# Antibody Fv variants against a CopG domain-containing protein

The target was a ribbon-helix-helix CopG domain-containing protein from the PVC group.

Target sequence: MTITIDLPSELQERLHEEAERAGVGDSEFALSAITERLAGSEAKLSDAEAALLREIDRGFSDEWWSRYAELVHKREDESLSGDEHQELTVLTGALEEYNVRRIACLAEAAKRHGVALEDLMAQLDIKPRDLG

Starting Fv, numbered sequentially along each chain: VH: QVQLVESGGGVVKPGGSLRVSCVVSGFIFIFFNMHWVRQAPGKGLEWVSSIRKLGDDINYAESVKGRFTISRDNAKNSLYLQMNSLRAEDTAVYYCARESTLGGYPNILDPWGQGTLVTVSS VL: QAVVTQPPSVSGAPGQRVIISCTGSGSNSGTGNLVHWYQQLPGTAPKLLIYGFYERPSGVPDRFSGSKSGTSASLAITGLQAEDEADYYCQSSYNGKILVFGGGTKLTVL

This is the structural model for those sequences.
């Protein structure tokens, strides 16, 4: 199906400039913009639920996780130095604090969605042992 | 049982559009980030797009940016990929994948669906 | 743009050990970027094999192991079996959000 739209000349010029900047034709750019606008019309989360999910998602950098993985591996291999043991203790403490916050937020989110917290925790791979 | 079922693949001409869908079950969809990954026939895996559980923080591979749109409908347990301005090089099996949080680690894809084939051919 | 590189193929006889490397380059400059491994059996979807450089998800045999050295990660398969014949992919990320796969390694069991 084809739709024809008469654009004001200034909007037509802006459309062309943005399409060229994106490396696509004017029709391609317009189709993408319409697609994104229509996709963005989905029902939004409430402010309270969005805040809760955002708090659950707060985490650490890729570098933090890579260092954590390395130190955990060295502990399992019994090759952890004294300085590395102290470092792992700090990282483990940060992870424990993060998980405590996540569980409080998950409990509220689980309540709002009518699911058992333990089922949600299992799906997210949060184990009681990981908190100790 | 966690399941990811893709659908909507088919044959389309260059310049055409196609929407692929992924319906999930066996887990609570709104708590998980989701990804699309594709694999051209006889080729390797290529990450395509991701969307955070909040429906924000959307990311695309450079090869599809401006042409593909990822979206999700949490009420329908569904993930979508709208593919516009399709090219021959977009021919691939498109996989839906859940971002797992195993061990707390980021960016793990587990599980994957079985994929849906999109063929862009004149 | 981040790139991870794998050998295109490796082979081994039953019972032997093979190693598949995954080496980062380009804008994937941090030695701290995690690597995950996937196995893709012929005609099937990929399956998680190793995560966080080292960890095995439930159900993966302990003859599969991961390691890290510098900007390189490795997947080791010991006690090689016929059913291990598959394509293997490493996956990393950059900017915390963009996923990148290696080109894949075809393992042939002789």
């Amino acid at each position: 199906m084809t739709i024809t739209i008469d654009l004001p000349s200034e909007l037509q010029e802006r459309l062309h400039e943005e399409a060229e900047r994106a490396g696509v034709g004017d029709s391609e750019f317009a189709l993408s913009a319409i697609t994104e606008r229509l996709a963005g019309s989905e029902a939004k989360l409430s402010d309270a639920e969005a805040a809760l999910l955002r708090e659950i998602d707060r985490g650490f950098s890729d570098e933090w996780w890579s260092r954590y993985a390395e130190l955990v591996h060295k502990r399992e291999d019994e090759s952890l130095s004294g300085d590395e043991h102290q470092e792992l203790t700090v990282l483990t403490g940060a992870l424990e604090e993060y998980n405590v916050r996540r569980i409080a937020c998950l409990a509220e989110a689980a309540k709002r969605h009518g699911v058992a917290l333990e089922d949600l925790m299992a799906q997210l791979d949060i184990k009681p042992r990981d908190l100790g | 049982q966690v399941q990811l079922v893709e659908s909507g693949g088919g044959v389309v001409k260059p310049g055409g559009s196609l929407r692929v869908s992924c319906v999930v079950s066996g887990f609570i969809f709104i708590f998980f980030n989701m990804h699309w990954v594709r694999q051209a026939p006889g080729k390797g895996l290529e990450w395509v797009s991701s969307i955070r559980k909040l429906g924000d923080d959307i990311n695309y591979a450079e090869s599809v940016k401006g042409r593909f749109t990822i979206s999700r409908d949490n009420a329908k347990n569904s993930l979508y990929l709208q593919m516009n301005s399709l090219r021959a090089e977009d021919t691939a099996v498109y996989y839906c994948a859940r971002e797992s949080t195993l061990g707390g680690y980021p960016n793990i894809l587990d599980p994957w669906g079985q994929g849906t084939l999109v063929t862009v051919s004149s | 743009q981040a790139v991870v590189t794998q050998p295109p193929s490796v082979s081994g006889a039953p019972g032997q050990r093979v190693i598949i490397s995954c080496t980062g380059s380009g804008s994937n400059s941090g030695t701290g970027n995690l690597v995950h491994w996937y196995q893709q059996l012929p005609g099937t979807a990929p399956k998680l094999l190793i995560y966080g450089f080292y960890e095995r998800p439930s159900g993966v045999p302990d003859r599969f192991s991961g390691s890290k050295s510098g900007t390189s990660a490795s997947l080791a398969i010991t006690g090689l079996q016929a059913e291990d014949e598959a394509d293997y992919y490493c996956q990393s990320s950059y900017n915390g959000k963009i996923l990148v796969f290696g080109g894949g390694t075809k393992l042939t069991v002789l």

All structures were modelled, and all effects on binding were predicted from those models rather than measured.

## Heavy Thr101→Gly, light Asn33→Gly and light Asn95→Gly

Heavy Thr101 (CDR-H3) hydrogen-bonded to the backbone of target Leu124. Light Asn33 (CDR-L1) grazed target Asp62 and Ser66, and light Asn95 (CDR-L3) made no consistent contact. Engineered into the starting design, the glycines tightened predicted binding, and this variant became the reference.

Heavy Gly101 gave up the hydrogen bond, but the backbones of light Gly33 and Gly95 bonded to target Ser66 and Asp62, respectively. Removing side chains may have let the light loops approach this helix.

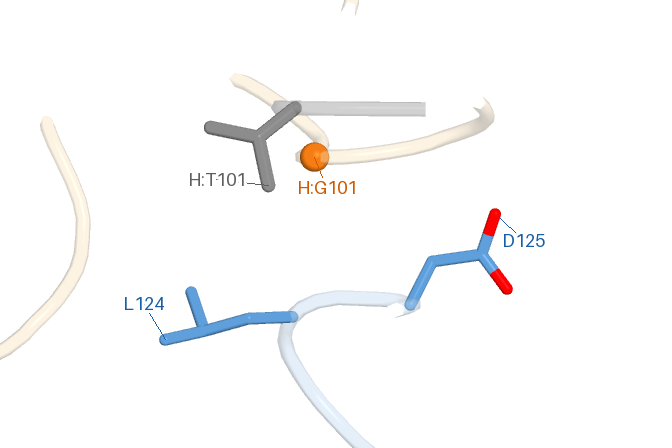
Heavy Thr101→Gly beside target Leu124 and Asp125, with the old side chain in gray, the new residue in orange and the target in blue. These views use one predicted model apiece and draw its polar contacts as dashes; the discussion ignores those that don't recur across predictions.

## Heavy Gly104→Leu, light Leu34→Trp and light Ser93→Asn

Heavy Gly104 (CDR-H3) brushed target Trp65. Light Leu34 (CDR-L1) lay against Trp65 and bonded through its backbone to Ser66, while light Ser93 (CDR-L3) hydrogen-bonded to Asp62. With these edits installed, the Fv was predicted to be a far inferior binder.

Heavy Leu104 and light Trp34 both contacted target Trp65, but heavy Tyr105 lost Trp65 and Tyr68, and light Asn93 lacked the Asp62 bond. The added bulk may have displaced existing contacts.

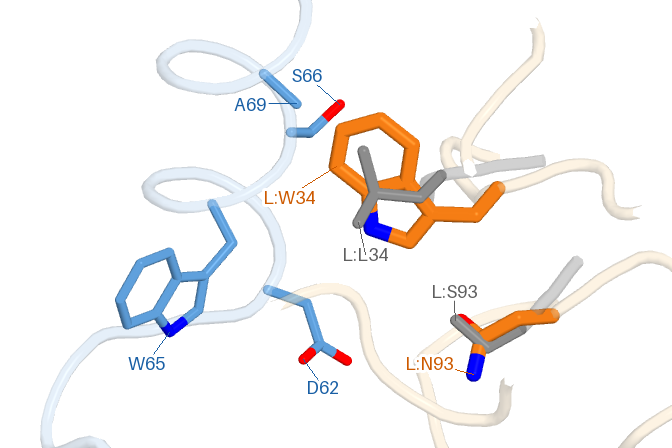
Light Leu34→Trp and Ser93→Asn with target Asp62, Trp65, Ser66 and Ala69.

## Heavy Phe31→Leu, heavy Leu102→Lys and light Phe53→Tyr

Heavy Phe31 (CDR-H1) rested on target Leu106, Ala109 and Leu120. Heavy Leu102 (CDR-H3) skimmed Asp125, and light Phe53 (CDR-L2) touched Ser66. The computed comparison left the reference the better binder by a wide margin.

Heavy Leu31 contacted target Leu120 and Leu124 instead, perhaps fitting the hydrophobic patch less well. Heavy Lys102 formed no salt bridge. Light Tyr53 hydrogen-bonded to Ser66, but light Gly33 and Leu34 no longer did.

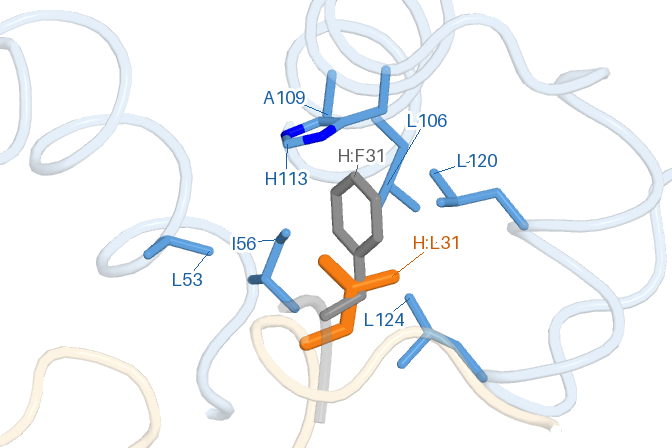
Heavy Phe31→Leu among target residues including Leu106, Ala109, Leu120 and Leu124.

## Heavy Tyr105→Leu and light Gly33→Leu

Heavy Tyr105 (CDR-H3) spanned target Trp65, Tyr68 and Ala69, and the light Gly33 backbone bonded to Ser66. Per the model, these edits greatly impaired recognition.

Heavy Leu105 reached only Trp65, and the backbone bonds from light positions 33 and 34 disappeared. Leucine was plausibly too small to replace the ring and too large to replace the glycine.

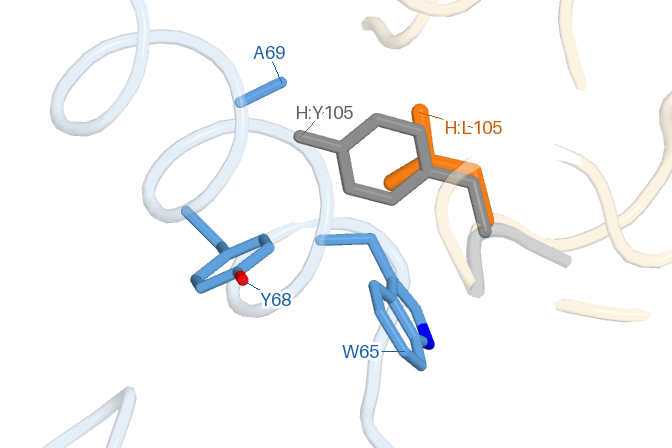
Heavy Tyr105→Leu with target Trp65, Tyr68 and Ala69.

## Heavy Gly103→Ile and light Leu34→Phe

The backbone of heavy Gly103 (CDR-H3) bonded to target Asp125, and light Leu34 engaged Trp65 and Ser66. Introduced into the reference, the pair sharply loosened predicted binding.

Heavy Ile103 met target Trp65, Tyr98 and Arg102, while light Phe34 lay over Ser66 and Ala69. Heavy Tyr105 again lost Trp65 and Tyr68, suggesting crowding on this helix face.

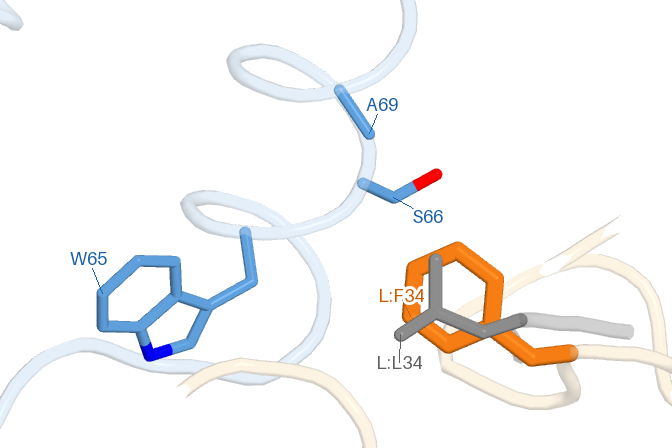
Light Leu34→Phe with target Trp65, Ser66 and Ala69.

## Heavy Phe29→Leu and heavy Lys53→Leu

Heavy Phe29 (CDR-H1) had no regular target partner. Heavy Lys53 (CDR-H2) touched target Leu53 and formed a salt bridge with Asp57. With both leucines installed, the Fv was a superior binder in the model and became the reference.

Heavy Leu29 stayed out of contact, while heavy Leu53 nestled against target Leu53 and Asp57. A nonpolar side chain may have suited this partly hydrophobic site, especially as heavy Arg52 still supplied a countercharge for Asp57.

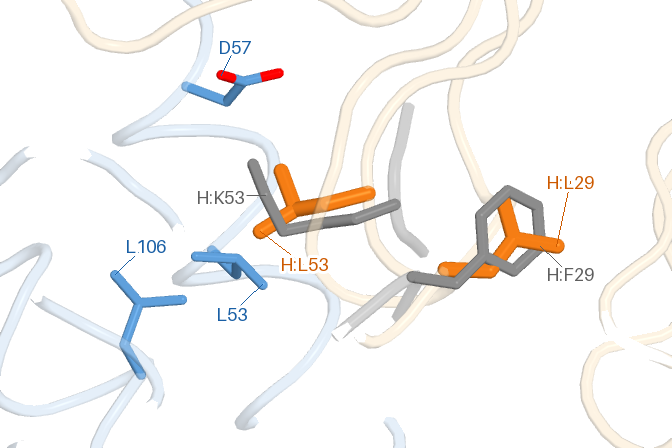
Heavy Lys53→Leu and Phe29→Leu with target Leu53, Asp57 and Leu106, the old binder overlaid on the new pose.

## Heavy Phe32→Ser and light Gly96→His

Heavy Phe32 (CDR-H1) covered target Gln123 and Leu124, and the backbone of light Gly96 (CDR-L3) bonded to Asp62. The reference was predicted to remain the better binder.

Heavy Ser32 hydrogen-bonded to Gln123 but left Leu124, and light His96 fell out of contact. The new bond apparently did not repay the lost aromatic packing and Asp62 bond.

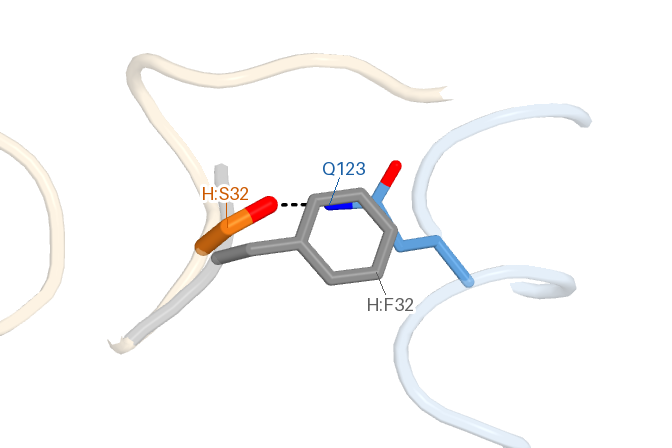
Heavy Phe32→Ser with target Gln123, the old binder overlaid on the new pose.

## Heavy Phe31→Lys and heavy Gly101→Arg

Heavy Phe31 sat against target Ala109, His113 and Leu120, while heavy Gly101 grazed Leu124 and Asp125. According to the model, the edits severely impaired recognition.

The pose shifted, heavy Lys31 moved to target Gln123 and Leu124, and heavy Ile28 lost Val115 and Gln123. Heavy Arg101 bonded to the Leu124 backbone but approached target Arg102. Charge repulsion and loss of the hydrophobic ring were both plausible causes.

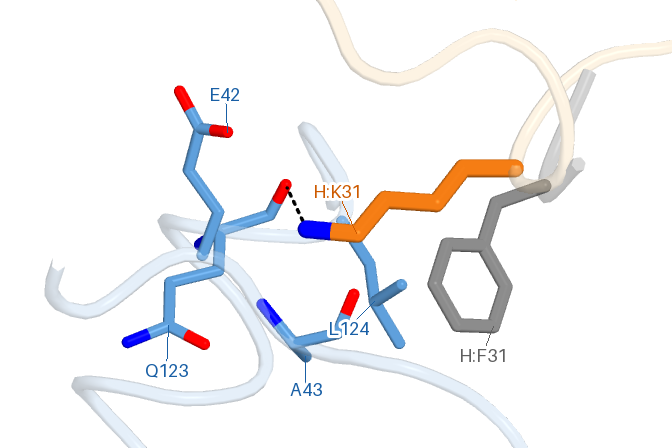
Heavy Phe31→Lys with target Glu42, Ala43, Gln123 and Leu124, the old binder overlaid on the new pose.

## Heavy Phe31→Trp and light Glu55→Arg

Heavy Phe31 occupied the patch at target Ala109, His113 and Leu120, and light Glu55 (CDR-L2) lay near the like-charged target Glu76. Built into the reference, these edits greatly weakened predicted binding.

Heavy Trp31 kept the patch and added target Leu53, and light Arg55 formed a salt bridge with Glu76. Although heavy Ile30 lost His113, the contacts did not explain so large a decline.

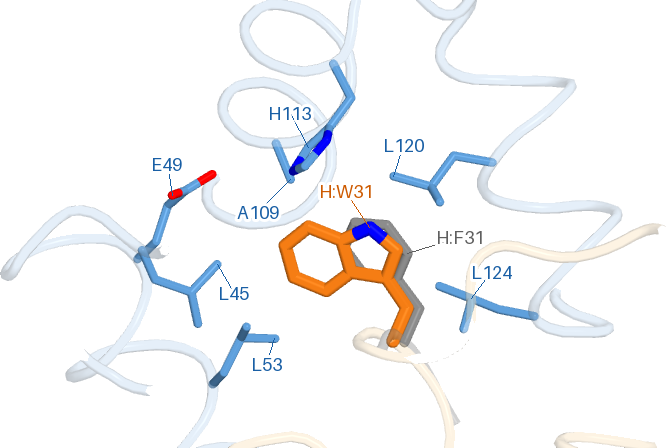
Heavy Phe31→Trp among target residues including Leu53, Ala109, His113 and Leu120.

## Heavy Ile28→Val and heavy Phe32→Tyr

Heavy Ile28 (CDR-H1) contacted target Val115 and Gln123, with a backbone bond to the latter. Heavy Phe32 touched Gln123 and Leu124. With these edits in place, the Fv was expected to be an inferior binder.

Heavy Val28 retained only Val115, and heavy Tyr32 only Gln123. Even conservative replacements seemed to spoil the close fit of this loop.

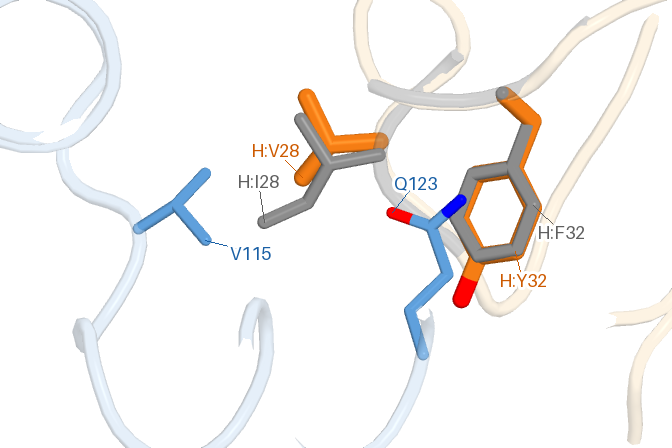
Heavy Ile28→Val and Phe32→Tyr with target Val115 and Gln123, the old binder overlaid on the new pose.

## Heavy Leu102→Glu and light Tyr54→Leu

Heavy Leu102 adjoined target Asp125, and light Tyr54 (CDR-L2) leaned on His73. The prediction favored the reference as the better binder.

Light Leu54 kept His73, while heavy Tyr105 lost Tyr68 and Ala69. Heavy Glu102 gained a backbone bond to target Leu124 but placed its negative charge beside Asp125, a likely penalty.

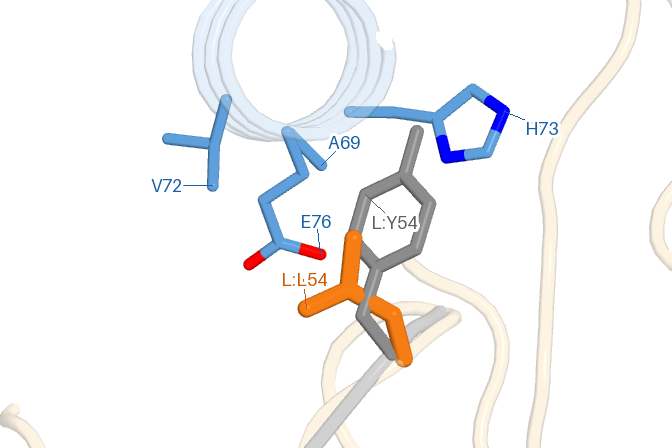
Light Tyr54→Leu with target Ala69, Val72, His73 and Glu76, the old binder overlaid on the new pose.

## Heavy Gly101→Ser and light Tyr54→Met

Heavy Gly101 skimmed target Leu124 and Asp125, and light Tyr54 contacted His73. Per the model, the edits left recognition about intact, and the reference was retained.

The small heavy Ser101 touched Leu124 and hydrogen-bonded to target Arg102, perhaps offsetting heavy Tyr105's loss of Tyr68 and Ala69. Light Met54 kept His73, suggesting that a ring was not essential there.

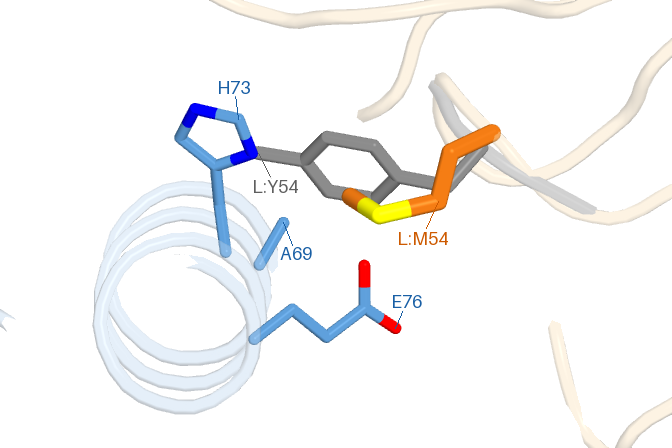
Light Tyr54→Met with target Ala69, His73 and Glu76, the old binder overlaid on the new pose.

## Heavy Gly101→Leu and heavy Pro106→Tyr

Heavy Gly101 lay at the edge of target Leu124 and Asp125, and heavy Pro106 (CDR-H3) rested on Trp65. Engineered into the reference, the pair markedly loosened predicted binding.

Heavy Leu101 gained little contact. Heavy Tyr106 reached target Arg58, Asp62 and Trp65, hydrogen-bonding to Asp62, but light Gly32 and Gly33 lost their bonds to Ser66. A bulkier CDR-H3 may have pushed the light loop away.

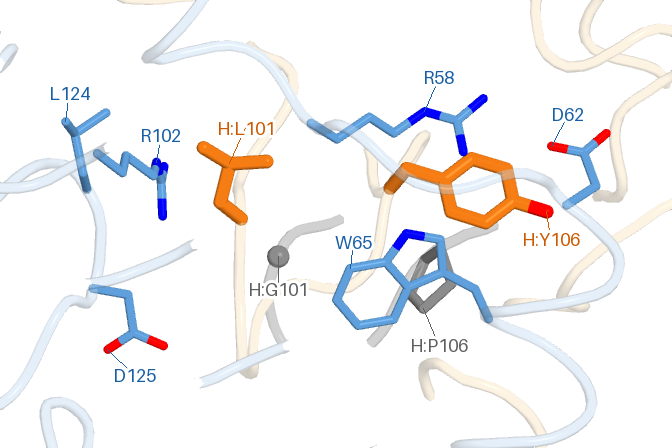
Heavy Pro106→Tyr and Gly101→Leu with target Arg58, Asp62, Trp65, Arg102, Leu124 and Asp125.

## Heavy Arg52→Tyr, light Leu34→Ile and light Gly95→Tyr

Heavy Arg52 (CDR-H2) formed a salt bridge with target Asp57. Light Leu34 engaged Trp65 and Ser66, and the light Gly95 backbone bonded to Asp62. With these edits installed, the modelled Fv was a much poorer binder.

Heavy Tyr52 made no lasting contact, light Ile34 kept only Trp65, and light Tyr95 merely grazed Asp62. Each edit removed a polar interaction, and the losses probably added up.

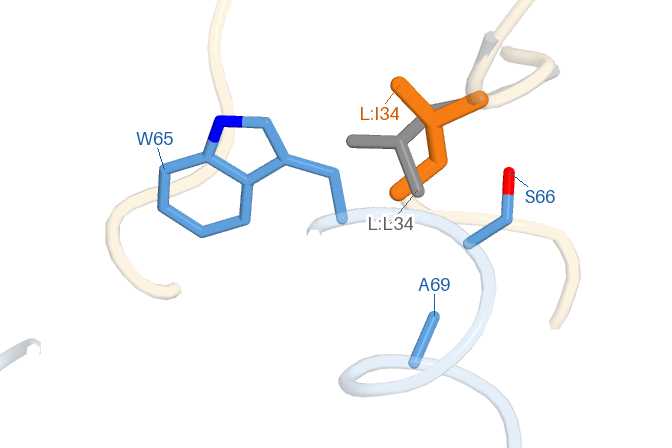
Light Leu34→Ile with target Trp65, Ser66 and Ala69, the old binder overlaid on the new pose.

## Heavy Leu29→Phe, heavy Gly101→Asn and light Gly32→Ile

Heavy Leu29 was out of contact, heavy Gly101 brushed target Leu124 and Asp125, and the backbone of light Gly32 (CDR-L1) bonded to Ser66. In the computed comparison, the reference stayed the better binder.

The restored heavy Phe29 found no partner, heavy Asn101 touched Leu124, and light Ile32 kept the Ser66 bond. Heavy Phe31 lost target His113, possibly because position 29 shaped its loop, though the cause was unclear.

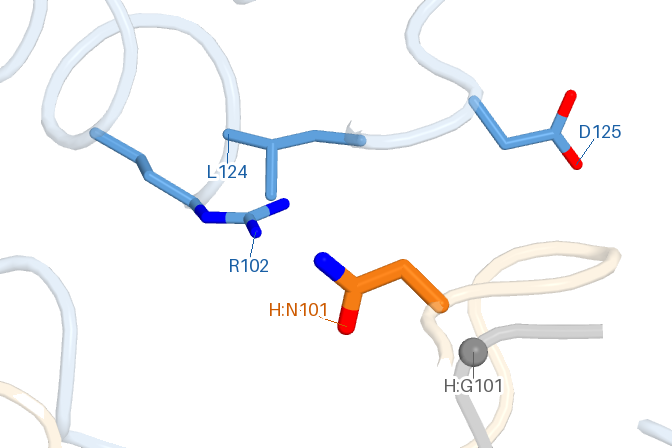
Heavy Gly101→Asn with target Arg102, Leu124 and Asp125.

## Heavy Gly55→Pro and light Gly32→Ile

Heavy Gly55 (CDR-H2) had no consistent contact, and light Gly32 bonded to target Ser66. Per the model, the edits enhanced recognition, and this variant became the reference.

Heavy Pro55 met Leu45 in a target loop, and heavy Leu54 gained Arg54. Light Ile32 kept the Ser66 bond, although light Gly33 lost its own. Proline may have stiffened CDR-H2 while adding nonpolar contact. Light Ile32 had also appeared in the preceding variant, so its contribution remained uncertain.

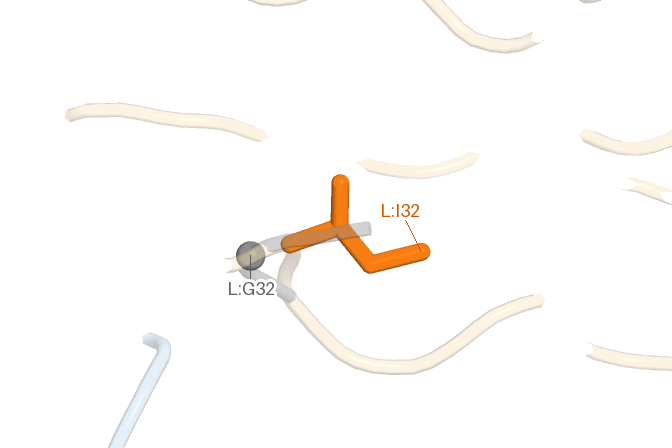
Light Gly32→Ile, with the old binder overlaid on the new pose and no target residue close enough to be drawn.

## Final design and target preferences

The last reference was the best design overall, with a confidently modelled interface and far better predicted binding than the start. It carried heavy Phe29→Leu, Lys53→Leu, Gly55→Pro and Thr101→Gly, and light Gly32→Ile, Asn33→Gly and Asn95→Gly.

Final Fv: VH: QVQLVESGGGVVKPGGSLRVSCVVSGFILIFFNMHWVRQAPGKGLEWVSSIRLLPDDINYAESVKGRFTISRDNAKNSLYLQMNSLRAEDTAVYYCARESGLGGYPNILDPWGQGTLVTVSS VL: QAVVTQPPSVSGAPGQRVIISCTGSGSNSGTIGLVHWYQQLPGTAPKLLIYGFYERPSGVPDRFSGSKSGTSASLAITGLQAEDEADYYCQSSYGGKILVFGGGTKLTVL

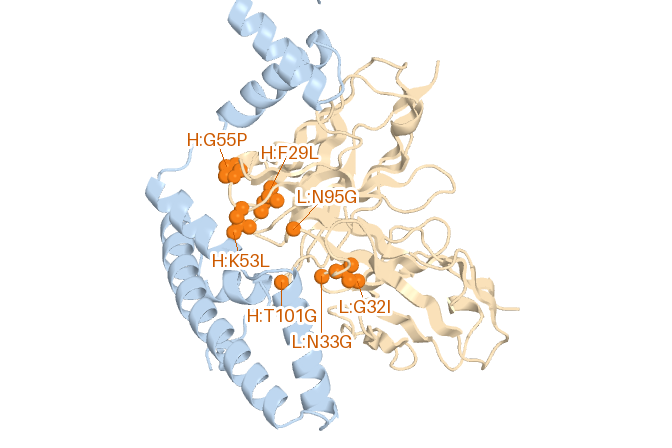
The final complex, with the target in pale blue, the binder in pale orange and the changed side chains as orange spheres.

No edit was tested alone, so preferences at single positions were inferred. The predictions favored hydrophobic heavy Ile28, Phe31 and Phe32 against the target surface from Ala109 to Leu124. In CDR-H2, they favored a positive heavy Arg52 for target Asp57, followed by nonpolar heavy Leu53, Leu54 and Pro55 across target Leu45, Ala50 and Leu53. The heavy framework also contacted the target helix from Glu28 to Glu36, but was never varied.

On the helix bearing target Trp65, the predictions favored aromatic heavy Tyr105, compact heavy Pro106 and light Leu34. Small light Ser93, Gly95 and Gly96 supplied hydrogen bonds to target Asp62, and the light CDR-L1 backbone bonded to Ser66. Glycine was preferred at light position 33, and glycine or serine at heavy position 101.

The predictions argued against added bulk in CDR-H3 or at light position 34, replacing heavy Phe31, and placing like charges beside target Arg102 or Asp125. New contacts often failed to improve predicted binding when existing packing or hydrogen bonds were lost alongside them.